User: How can a nanobody grip a site that mixes greasy side chains, positive charges and the exposed backbone of a loop? The target is an IS3 family transposase from Bacilli, possibly just one domain of it.

Target: MAENLLNRDFVSEAPNQKWCTDITEMKDHVGNKLYLSAVIDLYDLFIVSYRYSNRNNNQLVEETIRAAFAANPQVKPLIHSDRGSQYTSYMYHGLMEEYGFVQSMSRAGYCLDNQPIERFFRLLKSEYYYRKKFDTAFHLEAGLNRFIDYYNKRRVTLKFNGLTPLMFRNQYEMAS

Starting nanobody: EVQLVESGGGLVQAGGSLRLSCVASGIDVEEHAMAWYRQPPGNERDWVATILDEQILYADSVKGRFTVSRDNAKNTLYLQMNSLEPEDTATYYCWDNFTLIWGQGTLVTVSS

Predicted complex (target, then binder):
Amino acid sequence: MAENLLNRDFVSEAPNQKWCTDITEMKDHVGNKLYLSAVIDLYDLFIVSYRYSNRNNNQLVEETIRAAFAANPQVKPLIHSDRGSQYTSYMYHGLMEEYGFVQSMSRAGYCLDNQPIERFFRLLKSEYYYRKKFDTAFHLEAGLNRFIDYYNKRRVTLKFNGLTPLMFRNQYEMAS
Amino acid sequence: EVQLVESGGGLVQAGGSLRLSCVASGIDVEEHAMAWYRQPPGNERDWVATILDEQILYADSVKGRFTVSRDNAKNTLYLQMNSLEPEDTATYYCWDNFTLIWGQGTLVTVSS
Repeated sequence: MAENLLNRDFVSEAPNQKWCTDITEMKDHVGNKLYLSAVIDLYDLFIVSYRYSNRNNNQLVEETIRAAFAANPQVKPLIHSDRGSQYTSYMYHGLMEEYGFVQSMSRAGYCLDNQPIERFFRLLKSEYYYRKKFDTAFHLEAGLNRFIDYYNKRRVTLKFNGLTPLMFRNQYEMAS
Repeated sequence: EVQLVESGGGLVQAGGSLRLSCVASGIDVEEHAMAWYRQPPGNERDWVATILDEQILYADSVKGRFTVSRDNAKNTLYLQMNSLEPEDTATYYCWDNFTLIWGQGTLVTVSS
């Protein structure tokens, strides 16, 4: 089992140093499940990648991680997660070897270690998901795509002096 | 090509009001995150407020006293400053997040 290398140090000095990942469950109006896997950057709170499935499995996590590295080639972040079976699997270990990232995992029952991605999921649910009815899982997925795009590009936050996650990220890249 | 021009600064007594304007060219104010910053004499620039779409956020020091608005037809961003205090004395700058362009600034002096 990987150590908790994050150890409550959620402060990141640059994009792509520290990522957090987790999976959350949602349902359409009739109860069909949709799982959302996402990766958040701890520097700018940007959602680096996300994927959906009707199954909470290794393939969902694999697709999410591969998408994150496709969008950010050659980076080697610390990636923090809980101790879910997907993150302890041989598949996940293979991704670590392939991309060269460092694994960090929460201690069992220590929920504060994964707070940034959980805060994002709460925000997504409270601002969007709980306020609407979705006739199908496809309709839910399409709406979530629009919300996450809005969150990254158009949603301002006090944390960044009224900047969005993308705008905050771009300031770093232009200043470097 | 992108230009931001602030105006409306001046001398005002404590408790007074001023309205600043920022006229933009080369960009559309409705499509960009636009902000007001201020630089007190001898100090760094401080964030004042940001507007994007229908979202407006304010620094705690000005919340309730300052109001940001824009007129998309005139491509102009406004800062309405009420209940001014001597601590509000600064050069006020308009800023566009996408281009990172600053205006030239307009001086606001609040006398006690």

Reply: It has to cover nonpolar surface while offering partners to the polar groups it buries. In the starting design, CDR2 lies along the target's R154 to G162, framework W47 meets target L158 and N161, and CDR3 reaches target L163, M167 and M174. Numbering is sequential along each chain. All structures and binding effects here are computed, not measured.

User: What does L57H do in the binder's CDR2?

Reply: It gives a large predicted loss. L57 rests against the target's V156, T157 and L158, whereas the histidine candidate has no reliable pose. A polar ring probably suits this largely nonpolar stretch poorly.

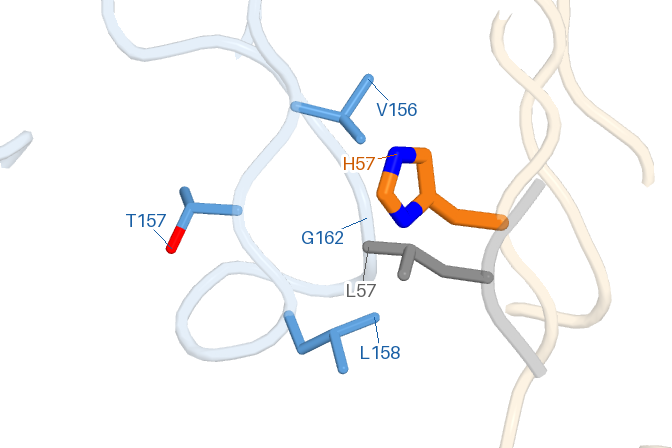
L57H beside target V156, T157 and L158, with the old side chain gray, the new one orange and target residues blue. The close-ups each come from a single predicted structure, whose polar contacts are dashed; a bond that most other predictions lack is treated as absent in the text.

User: And D53N, in the same loop?

Reply: Predicted affinity is far lower. Binder D53 forms a salt bridge with target R154, and with asparagine the complex becomes uncertain. The two side chains are nearly the same shape, which points to the negative charge as what matters.

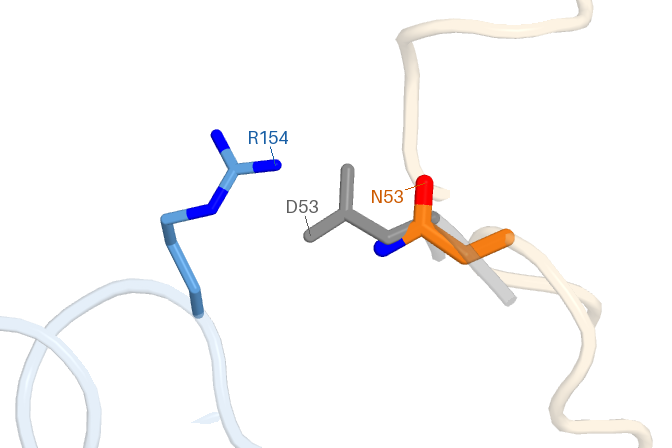
D53N beside target R154.

User: How does Q55V fare?

Reply: The predicted loss is large. Q55, in CDR2, hydrogen-bonds to the backbone of target R154 and V156 and leans on V156. Valine's side chain cannot make such bonds, which may be why no dependable pose emerges.

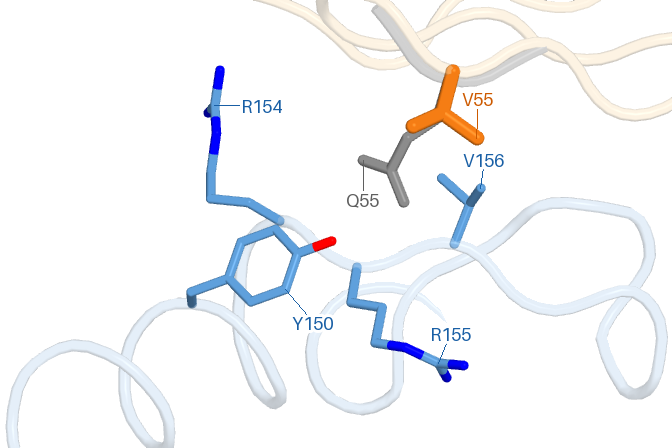
Q55V laid onto the earlier design's pose, near target R154, R155 and V156.

User: What about L100Y, in CDR3?

Reply: Predicted affinity is higher, making this candidate the running best. Leucine touches target M174. Tyrosine keeps that contact, adds packing against Q171 and hydrogen-bonds to its backbone. A longer side chain with a polar tip seems to use more of this helix.

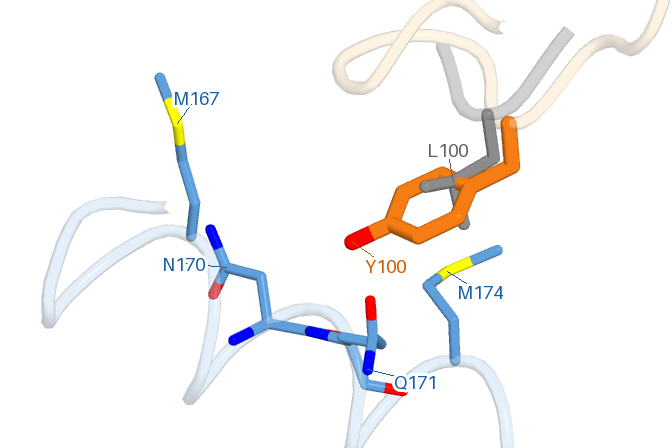
L100Y beside target Q171 and M174.

User: With Y100 carried forward, what does T50V do?

Reply: It brings a large predicted loss. T50, in CDR2, hydrogen-bonds to the backbone of target N161 and sits against G162. Valine swaps the hydroxyl for a methyl and leaves the pose in doubt, suggesting that shape cannot replace the hydrogen bond.

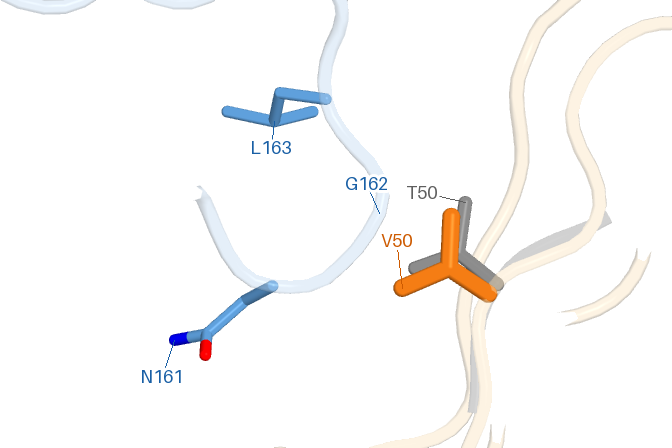
T50V laid onto the earlier design's pose, near target N161 and G162.

User: And F98M, in CDR3?

Reply: This is a predicted gain, and M98 joins Y100 in the running best. Phenylalanine has no lasting contact with the target, while methionine settles against target M167, perhaps because it is more flexible. Elsewhere, binder E31 gains a backbone hydrogen bond with target R154, while binder L52 loses touch with M167 and binder W95 with L163. The gain may therefore involve more than the new methionine contact.

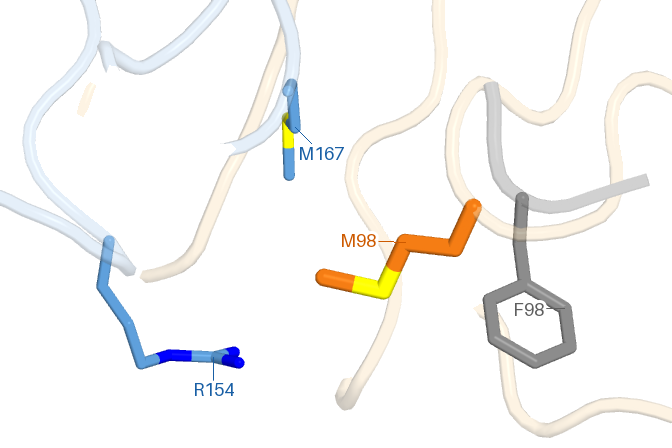
F98M near target R154 and M167.

User: What happens with Y100L on that background?

Reply: Predicted affinity is lower. Both residues touch target M174 here, so that contact does not explain the difference. The reversal restores the L52 and W95 contacts but removes the E31 bond and M98's packing on target M167. Tyrosine may help position the surrounding interface, and it stays.

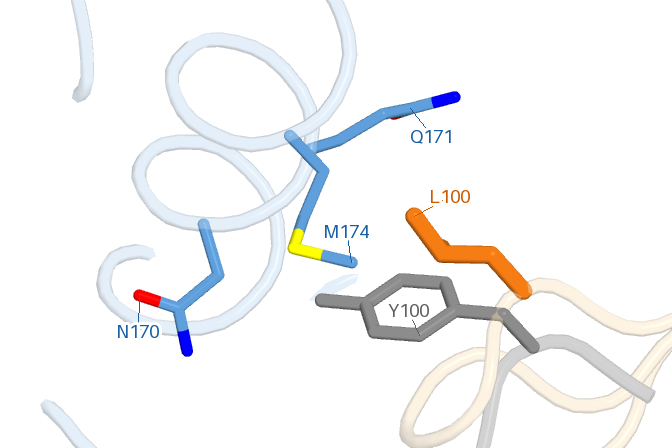
Y100L beside target N170, Q171 and M174.

User: How about A33D, in CDR1?

Reply: Predicted affinity falls sharply. The small methyl of A33 lies against target M167, and the aspartate candidate finds no trustworthy pose. A larger, charged group is probably hard to accommodate beside that nonpolar side chain.

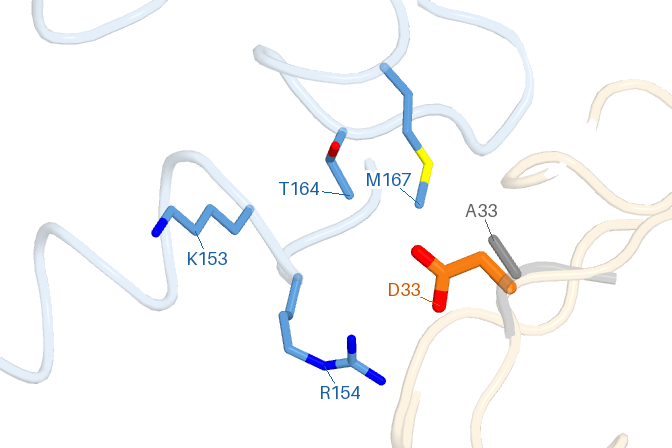
A33D laid onto the earlier design's pose, near target T164 and M167.

User: What does Y100G do?

Reply: It produces a large predicted loss. Glycine gives up the contact with target M174, and the E31 bond to target R154 also goes, although binder W95 regains L163. The order of tyrosine, then leucine, then glycine suggests that this position benefits from bulk against the helix.

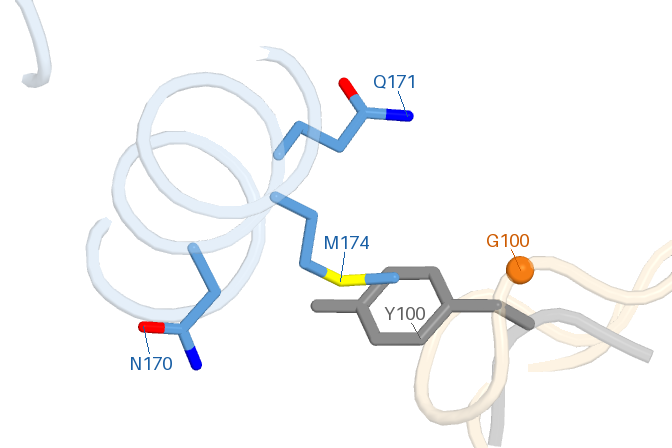
Y100G near target N170, Q171 and M174.

User: And Q55E?

Reply: Predicted affinity is much lower. In the running best, Q55 bonds to the backbone of target R154 and V156 and lies against R155 and V156. Glutamate has similar reach, yet its placement is unreliable. It lacks the amide's hydrogen-bond donor, which backbone carbonyls would plausibly need.

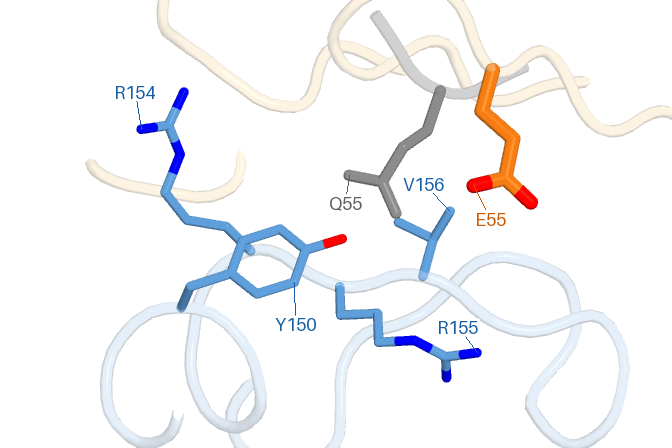
Q55E beside target R154, R155 and V156.

User: What about Q55D?

Reply: The predicted loss is large here too, with no credible pose to replace glutamine's backbone bonds. Aspartate is shorter and, like valine and glutamate, has no side-chain donor. Nearby target arginines are apparently not enough to make an acid suitable.

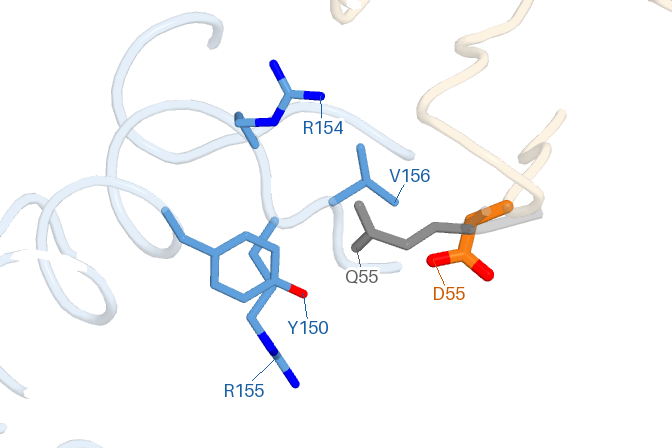
Q55D beside target R154, R155 and V156.

User: How does L52N fare in CDR2?

Reply: Predicted affinity drops steeply. L52 nestles against target R154 and V156, while asparagine leaves the complex poorly defined. Leucine likely covers the valine and the hydrocarbon part of the arginine, a job ill suited to a polar amide.

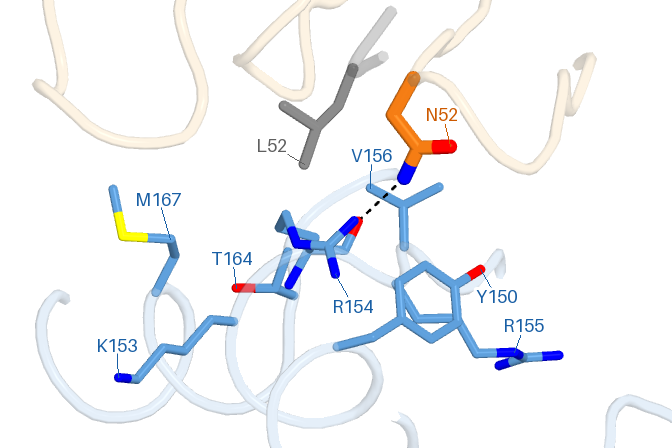
L52N near target R154, V156 and M167.

User: And L57W?

Reply: The result is a large predicted loss. Leucine's fit against target V156, T157 and L158 gives way to an uncertain pose. Tryptophan is hydrophobic, so polarity alone cannot explain both this and histidine. A compact aliphatic shape may fit where flat rings do not.

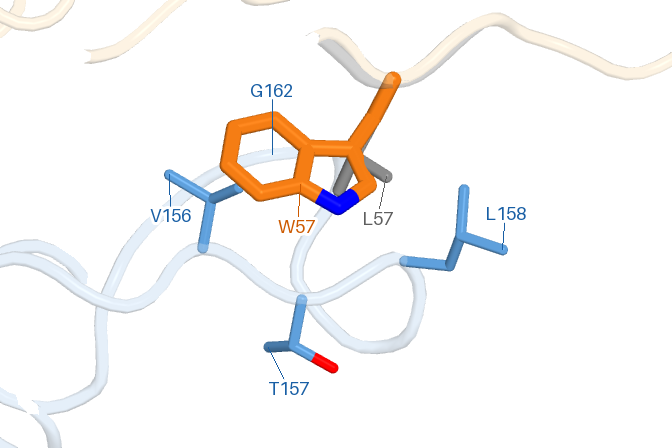
L57W laid onto the earlier design's pose, near target V156, T157 and L158.

User: What does N97P do in CDR3?

Reply: Predicted affinity is far higher, and P97 joins M98 and Y100 in the running best. Asparagine and proline both touch target L163 and M167, so the contacts alone do not account for it. Proline may offer these greasy residues a less polar partner, or stiffen the loop in a suitable shape.

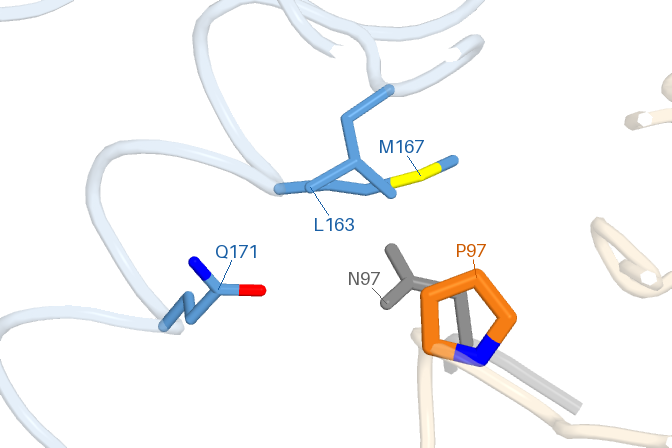
N97P beside target L163 and M167.

User: How about M34L, in CDR1?

Reply: Predicted affinity is essentially unchanged. Neither residue keeps a contact with the target, which fits a neutral swap between nonpolar side chains. The running best retains M34.

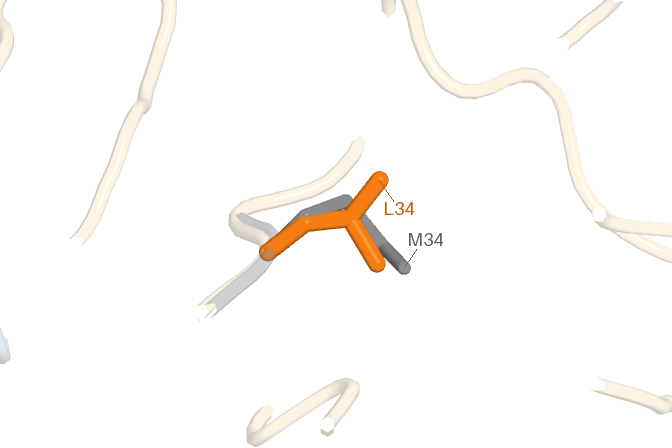
M34L, with no target residue close enough to be drawn.

User: And V29I?

Reply: Predicted affinity stays about level. This CDR1 position makes no sustained target contact as valine or isoleucine, so the extra carbon seems to add nothing. V29 remains.

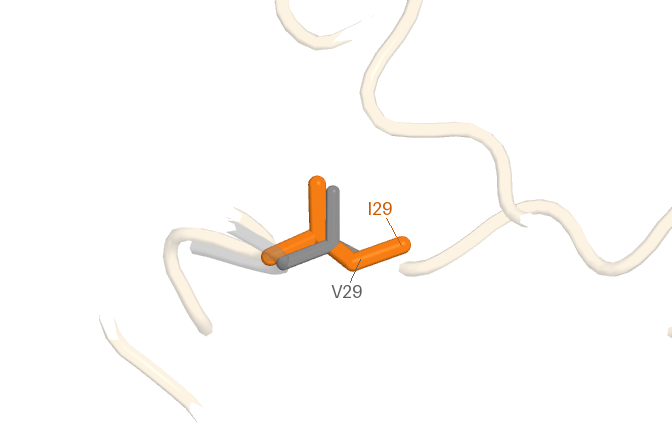
V29I, with no target residue near enough to be shown.

User: What does A33E do?

Reply: It causes a large predicted loss. Alanine's contact with target M167 gives way to an unreliable pose, as with aspartate. Both mutations add size and charge, so either could be responsible.

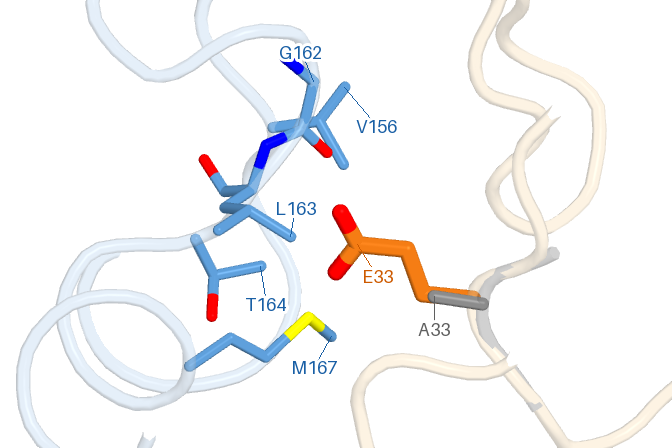
A33E laid onto the earlier design's pose, near target L163, T164 and M167.

User: Which design is best overall, and what does this target want?

Reply: The best is N97P+F98M+L100Y, with a confidently modelled interface and far higher predicted affinity than the start.

Final nanobody: EVQLVESGGGLVQAGGSLRLSCVASGIDVEEHAMAWYRQPPGNERDWVATILDEQILYADSVKGRFTVSRDNAKNTLYLQMNSLEPEDTATYYCWDPMTYIWGQGTLVTVSS

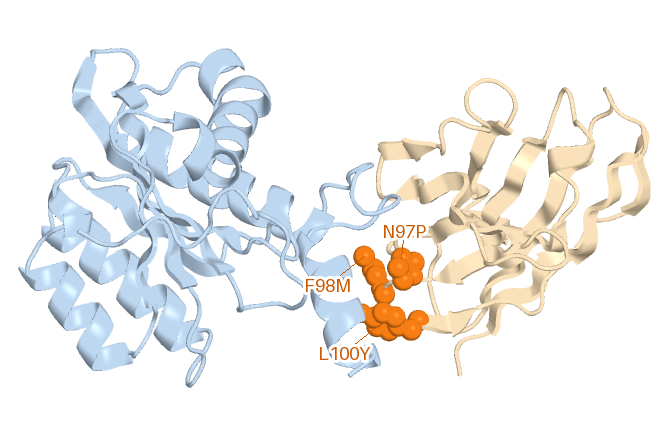
The final complex, with the target pale blue, the binder pale orange and the side chains that differ from the start as orange spheres.

The predictions favor keeping CDR2 matched to the target's loop and the helix end before it. That means a hydroxyl at binder T50 for the N161 backbone, a negative charge at D53 for R154, and an amide at Q55 for the R154 and V156 backbone. Binder L52 and L57 supply aliphatic packing around target V156. Binder W47 and W95 also contact the target, though neither is varied here.

The predicted gains come from CDR3. They favor proline at 97 against target L163 and M167, methionine at 98 against M167, and tyrosine at 100, which in the final design lies along target N170, Q171 and M174 and bonds to the backbone of N170 and Q171.

They argue against acids in place of binder A33 or Q55, rings at 57, a polar amide at 52, a smaller residue at 100, and removing the polar chemistry at 50, 53 or 55. Even swaps that preserve shape bring large predicted losses when they remove a charge or hydrogen bond that the target uses.